The nanobody in this run covers a largely helical face of the flagellar biosynthetic protein FliS from Polynucleobacter. It is a mixed surface, with leucines and isoleucines set among polar and charged side chains. All the structures and binding outcomes described here come from computation, and none has been measured.

Target sequence: MNKAALKYADGNNLTSVMAADARELIVLIHERIFDHLTTAKKALENDQMPADSFVKASDLIIKGLLGCLDYKKGKEIAENLSVIYLWSIQELISARAERSADKVQDVINTLTPLYEAWVEISDRV

Starting nanobody: DVQLVESGGGLVQAGGSLGLSCAASGTISNIIFMGWYRQAPGKQREMVATSIEDDRTIYADSAKGRFTISRDNAKNTVYLQMNSLKPEDTAVYYCNYLVWDDSGNLLSYWGQGTQVTVSS

Predicted structure:
């Protein structure tokens, strides 16, 4: 999944599917997702069940990221990003069920290049 | 207490068409996604198509232009119309519902699967 995320980290592609006034919010949403994922990974490494962190990260991906994509202006790009975000949600469900810190890290690794691309676009404005 | 039941699988020749359906037995509320996944022998399960809302759909690259997902919200039923089938589409097809339960947990329900076999 990391290679797919890198393919879509081109800033020109991202601007076609996200309103300019939402870009800073999308960066903040990714940061909140990473906070929850990092918390979940650390808890799993200490044999704790971080149910609240899983719920909050998944909710931010569903409502904050998938909910912000403009399918009418960039249907193919929005669909491809949605595949990555949907994969992330399903992987987090599996990570919780299996208590797998490695699967949480896989989601972090997959989302990181998208986040970095959003940061570059947000800094330009 | 919720069961997803697929139907419509079978044997079809390349170039043919097949329609799949998936219905939920039992009460489901707060459905987020209804979708179709498939697993070919020796491969991992992969997403084929997902319906978020009536007008928002997500397709895997392999399905675009050939497969169409639709839903009947009154029946909590999701459909997959598969056209221009290829031998590479041979797989067990699973429906998947993603839901929020009453406690705010995210749950993923899966059907038992229906075999689709496309002969050359």
């Amino acid at each position: 999944m990391n290679k797919a995320a890198l393919k879509y980290a081109d800033g020109n592609n991202l601007t076609s599917v996200m309103a300019a006034d939402a870009r800073e919010l999308i960066v903040l949403i990714h940061e909140r997702i990473f906070d929850h994922l990092t918390t979940a990974k650390k808890a799993l490494e200490n044999d704790q069940m971080p149910a609240d962190s899983f719920v909050k990260a998944s909710d931010l991906i569903i409502k904050g990221l998938l909910g912000c994509l403009d399918y009418k202006k960039g249907k193919e790009i929005a669909e491809n990003l949605s595949v990555i975000y949907l994969w992330s949600i399903q992987e987090l469900i599996s990570a919780r069920a299996e208590r797998s810190a490695d699967k949480v890290q896989d989601v972090i690794n997959t989302l990181t290049p998208l986040y970095e691309a959003w940061v570059e676009i947000s800094d330009r404005v | 207490d919720v069961q997803l039941v697929e139907s419509g699988g079978g044997l079809v020749q390349a170039g043919g068409s097949l329609g799949l359906s998936c219905a939920a037995s039992g009460t489901i509320s707060n459905i987020i996604f209804m979708g179709w996944y498939r697993q070919a022998p020796g491969k991992q399960r992969e997403m084929v198509a997902t319906s978020i809302e009536d007008d928002r759909t997500i397709y895997a690259d392999s399905a675009k232009g050939r497969f169409t997902i639709s839903r009947d919200n009154a029946k909590n039923t999701v459909y997959l119309q598969m056209n221009s089938l290829k031998p590479e589409d041979t797989a067990v097809y699973y429906c998947n519902y993603l839901v929020w339960d009453d406690s705010g947990n995210l749950l993923s329900y899966w059907g038992q699967g229906t075999q689709v076999t496309v002969s050359s």

Residues are numbered sequentially along each chain, not by an antibody scheme. Each mutant is built on the best design so far, the current lead, and judged against it.

## F33W+R56Y+I58L

In the starting binder, F33 of CDR1 lies against the target's L66, L86 and I89. In CDR2, R56 hydrogen-bonds to the backbone of target L66 and rests on Y71, while I58 touches target S82. With the three swaps, predicted affinity decreases relative to the start. The mutant has no reliable docked structure, so I cannot say which swap is responsible, and the starting design stays in place.

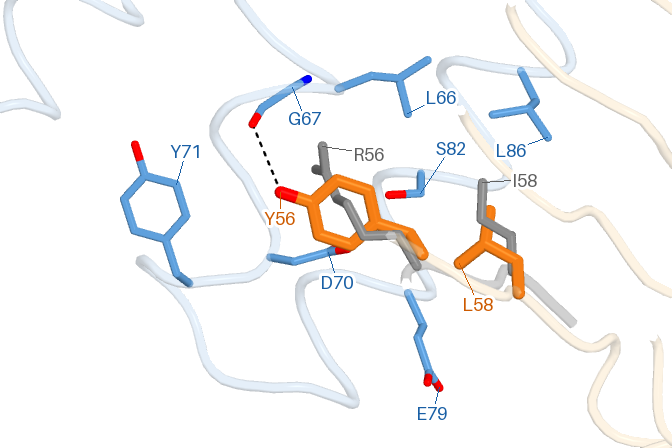
Binder swaps I58L and R56Y near target L66, Y71, S82 and L86, with old side chains gray, new ones orange and target residues blue. The close-ups each come from a single predicted structure, whose polar contacts are dashed; the discussion ignores those that don't recur across predictions.

## R56Y+W100L

Here the same tyrosine replaces R56, and leucine replaces W100, the CDR3 residue covering target D59 and I62. This variant's engagement with the target likely fades sharply. Again the model cannot place the binder convincingly. Losing both arginine's backbone hydrogen bond and tryptophan's broad ring could explain it, but their shares cannot be separated.

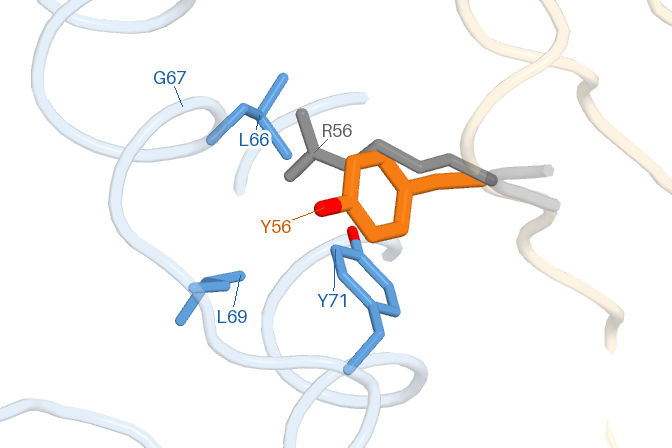
R56Y laid onto the earlier design's pose, beside target L66, G67, L69 and Y71.

## N96R+L98R+G104T

All three positions are in CDR3. N96 hydrogen-bonds to target Q90, L98 grazes I89, Q90 and I93, and G104 just reaches V55. Adding these swaps should make binding much weaker. No trustworthy complex emerges, though I suspect two long, charged arginines are hard to accommodate beside the target's isoleucines.

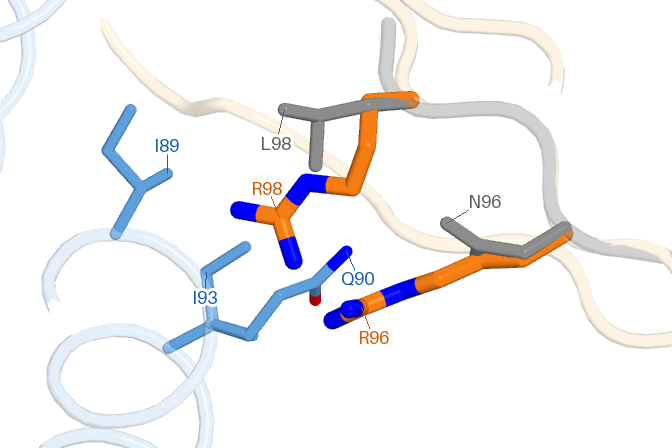
L98R and N96R laid onto the earlier design's pose, near target I89, Q90 and I93.

## D55G+L106P+L107R

Of these binder residues, only L106 in CDR3 has steady partners, the target's I62 and I93. D55 in CDR2 and L107 have none. Once this variant is adopted, the binder is predicted to hold the target more tightly, and it becomes the current lead.

P106 now sits against target S58, while G55 and R107 remain without lasting contacts. The binder's framework K64 also settles against its salt-bridge partner, target E79. Proline may stiffen CDR3 and glycine may ease the CDR2 turn, but no swap can be credited individually.

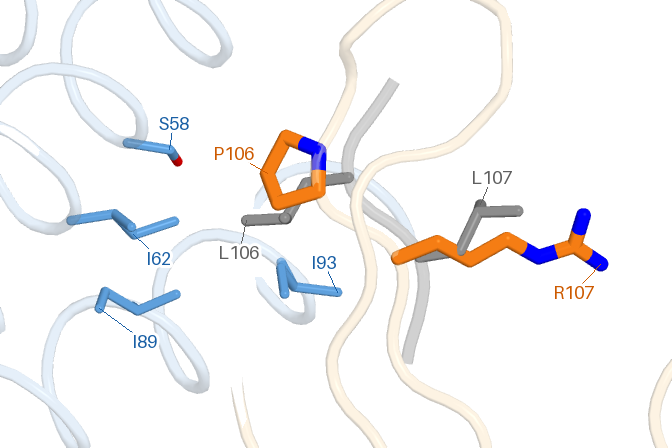
L106P and L107R, with target S58, I62, I89 and I93.

## T50Q

T50, in CDR2, rests against target L86. T50Q is predicted to make binding essentially no different, so threonine stays. Glutamine keeps the L86 contact, and binder I58 and L98 pick up target E79 and I89 respectively, without evident benefit. The site seems to have room for a longer neutral side chain.

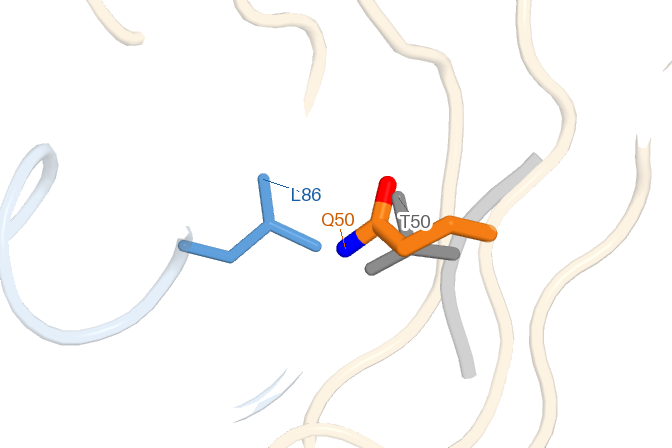
T50Q beside target L86.

## T50K

The same threonine on target L86 now becomes lysine. Predicted affinity, with the current lead as reference, decreases steeply, and the complex can no longer be modelled with confidence. Since glutamine is tolerated, length alone is an unlikely cause. The more plausible cost is burying a positive charge against a leucine.

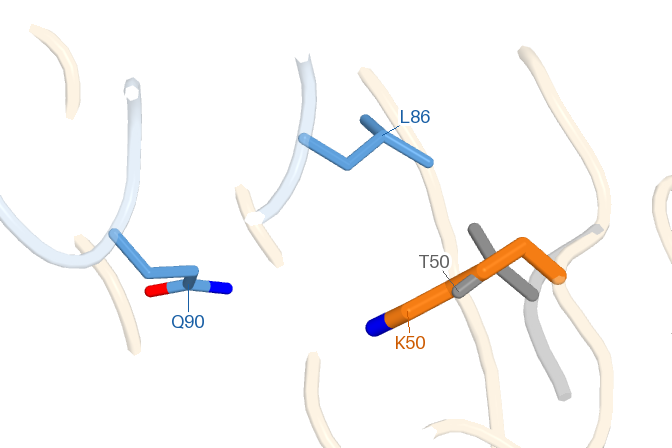
T50K with target L86 and Q90.

## I52L

Binder I52, in CDR2, has no persistent contact with the target. The I52L variant's engagement likely intensifies, and it takes over as the current lead. L52 brushes target L66, binder F33 gives up its contact with that residue, and I58 gains one with E79. Moving the side-chain branch outward may suit this hydrophobic spot better, although so light a touch is only a partial explanation.

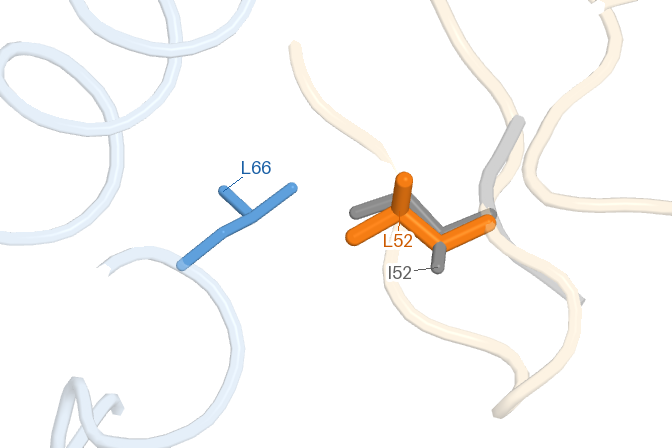
I52L next to target L66.

## N96D

This swap turns the binder amide that hydrogen-bonds to target Q90 into a carboxylate of similar shape. Adding N96D should make binding weaker. D96 still bonds to Q90 and F33 regains L66, but the binder loses the hydrogen bond from Y37 to Q90, the backbone bond from Y59 to E79, and the contact of S108 with I93. Aspartate's side chain can only accept hydrogen bonds, and that or its charge may unsettle the network around Q90.

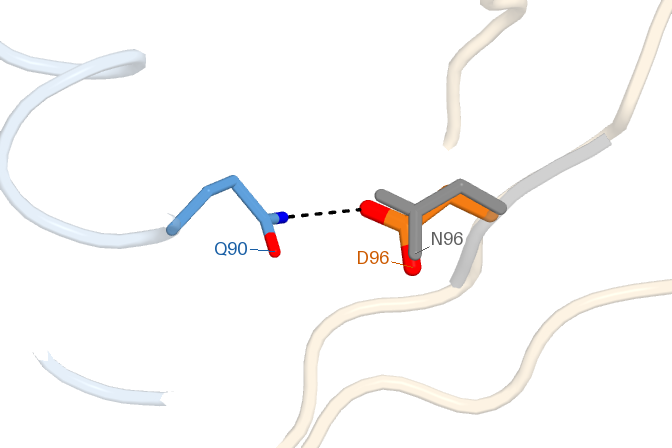
N96D beside target Q90.

## I32F+T50M+Y59H

Binder I32, in CDR1, leans on target I62, T50 leans on L86, and Y59 in CDR2 bonds through its backbone to E79. With this variant, the binder is expected to bind more loosely. All three replacements keep those partners. Elsewhere, binder F33, L98 and N105 gain packing against L66, Q90 and R96 respectively, while W100 loses target K63. The contacts give no clear reason for the decline.

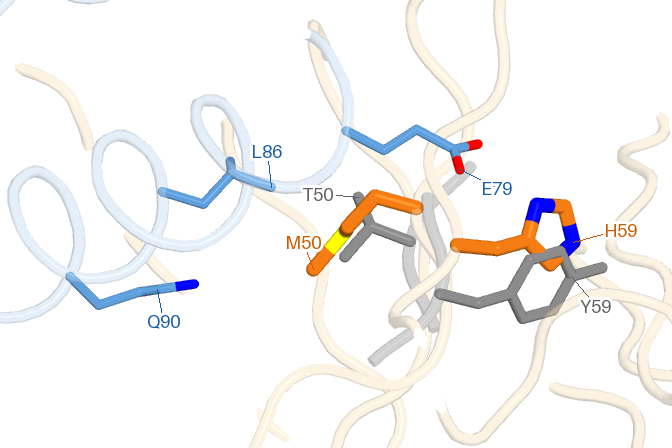
Y59H and T50M with target E79, L86 and Q90.

## I32F+I58L

Phenylalanine again replaces I32 over target I62, this time alongside a swap at I58, which spans target E79, S82 and L86. The pair makes predicted binding weaker. F32 retains I62, and L58 exchanges L86 for V83. Meanwhile, target E79 loses its bond to the binder's Y59 backbone and both its packing and salt bridge with K64. Disturbing that edge is a plausible cause, though F32 may contribute.

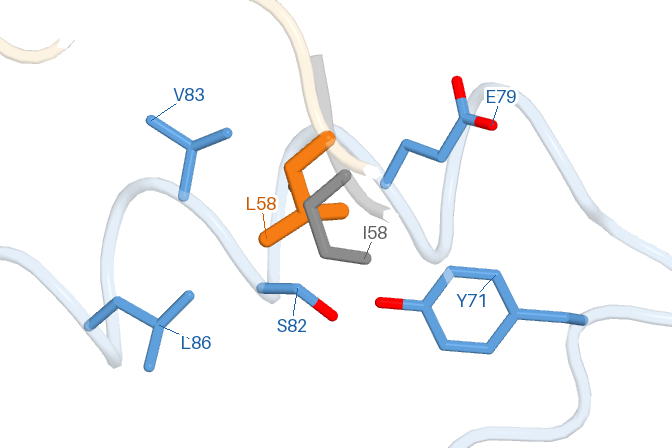
I58L among target Y71, E79, S82, V83 and L86.

## N105Q

N105, in CDR3, touches target V55 and hydrogen-bonds to R96. Predicted affinity following N105Q is maintained, and the current lead is unchanged. The longer amide keeps both interactions, lies along R96 and bonds to the backbone of target A51. However, binder I58 loses E79 and S108 loses I93, which may cancel the gains.

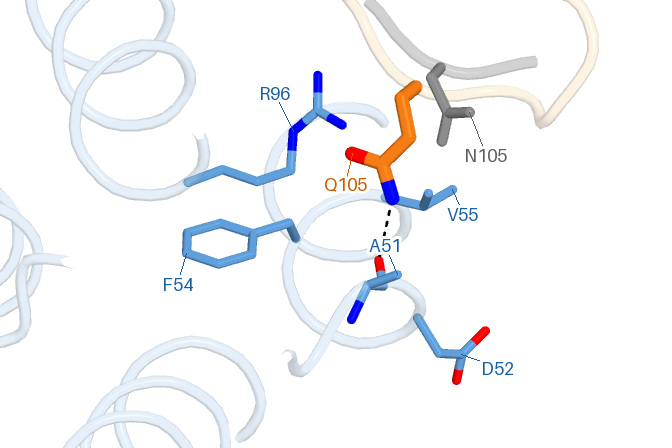
N105Q with target A51, V55 and R96.

## L52I+Y59M+L98F

Binder L52 lightly touches target L66, Y59 makes its backbone bond to E79, and L98 skims I89 and I93. This variant's engagement likely fades a great deal.

F98 does fit against target I62, I89 and I93, but I52 loses L66 and M59 only grazes E79. The Y37 bond to Q90 also goes, as does the packing of K64 on E79 and W100 on K63. Reversing the favorable I52L swap probably costs something, and the phenyl ring may push its neighbors out of position.

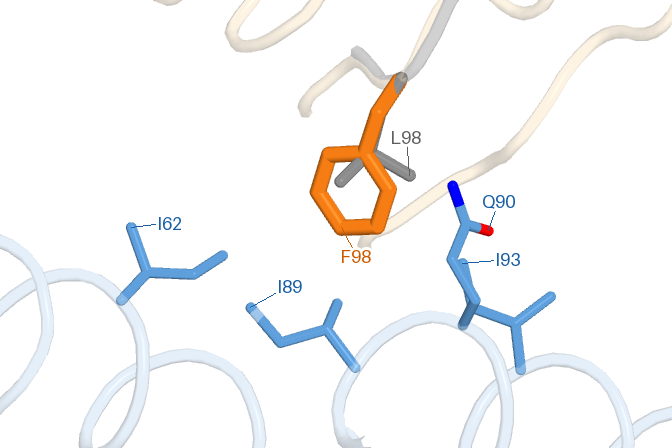
L98F among target I62, I89, Q90 and I93.

## R56K

Binder R56 bonds to the backbone of target L66 and lies against Y71. Adding R56K, which preserves the charge, should make binding weaker. Lysine keeps Y71 but loses the hydrogen bond. That suggests the site depends on the reach and geometry of arginine's guanidinium group, and that a positive charge is not enough.

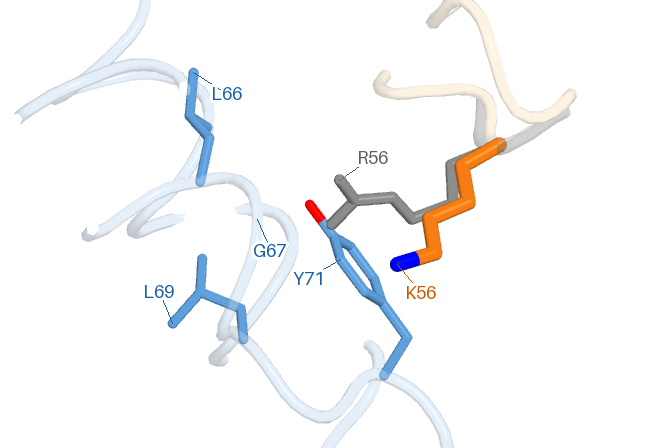
R56K near target L66, G67, L69 and Y71.

## F33S+D102S

In the current lead, F33 contacts target L86 and Q90, while D102 in CDR3 has no stable partner. Once both become serine, the binder is predicted to bind more tightly, and this mutant is carried forward.

S33 only skims L86, S102 makes no steady contact, and binder I58 loses L86. In exchange, L98 meets target I89, and P106 meets I62 and I89. Removing the ring may let CDR3 settle onto the hydrophobic patch, though removing the aspartate's charge could also matter.

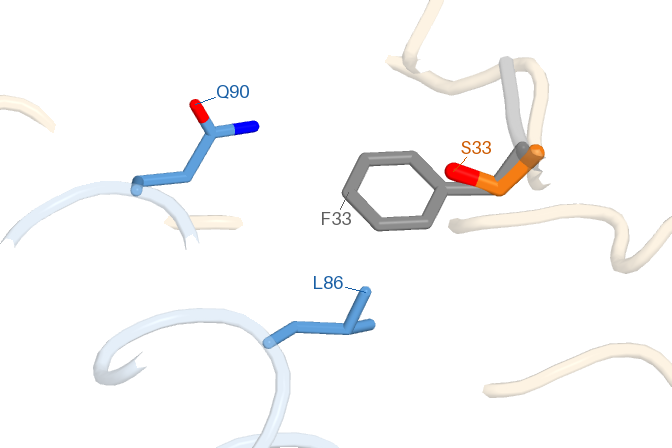
F33S beside target L86 and Q90.

## N105S+S108R

In CDR3, N105 now rests against target R96, and S108 hydrogen-bonds to Q90. These swaps make modelled binding about the same, so neither is kept. S105 hydrogen-bonds to R96, while R108 bonds to Q90, its backbone and S94, and lies across I93. Binder L98 shifts from I89 to Q90, and P106 also loses I89, so the polar gains may be offset by poorer hydrophobic packing.

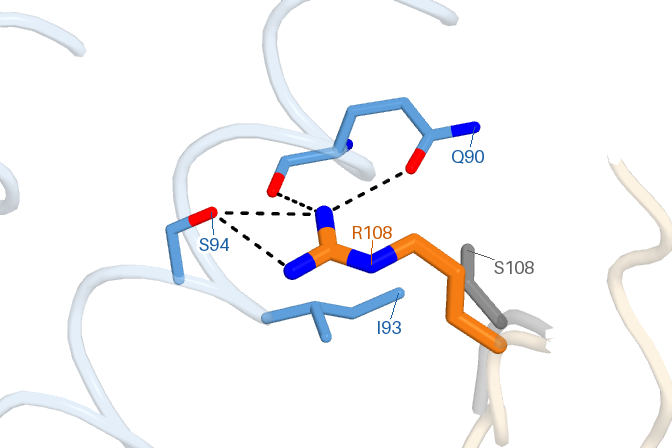
S108R with target Q90, I93 and S94.

## What this surface asks of a binder

The best design carries F33S+I52L+D55G+D102S+L106P+L107R. It has a confidently modelled interface and is predicted to bind far better than the start.

Final nanobody: DVQLVESGGGLVQAGGSLGLSCAASGTISNIISMGWYRQAPGKQREMVATSLEDGRTIYADSAKGRFTISRDNAKNTVYLQMNSLKPEDTAVYYCNYLVWDSSGNPRSYWGQGTQVTVSS

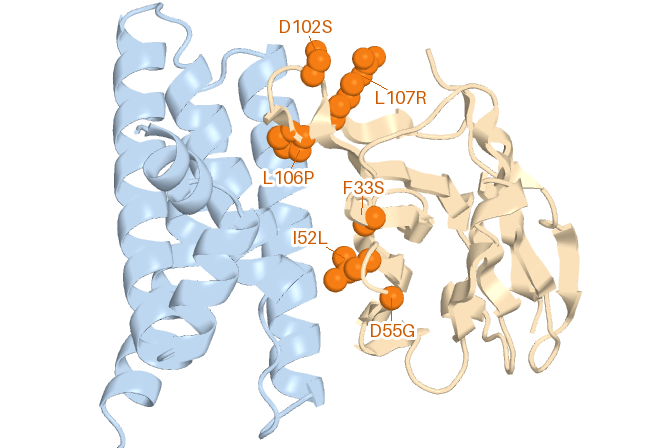
The final complex, with the target pale blue, the binder pale orange and side chains that differ from the start as orange spheres.

The predictions favor covering the target's hydrophobic residues without crowding them. Binder I32, W100 and P106 share target I62, P106 also reaches I89 and I93, and L98 adds to the cover of I89. Target L66 takes leucine at binder position 52, and L86 takes an uncharged residue at 50. Serine at 33 and proline at 106 belong to the best design, although each was tested only with other swaps.

The favored polar contacts are more specific. Target Q90 takes neutral hydrogen-bond partners in binder Y37, N96 and S108. The backbone at target L66 and L69 takes arginine at 56. Target E79 is held by binder I58, the Y59 backbone and the K64 salt bridge.

The models argue against lysine at binder 50 or 56 and aspartate at 96, and less directly against larger aromatics at 32, 33 or 98. Extra hydrogen bonds from 105 and 108 bring no predicted gain in mutants that also give up packing elsewhere.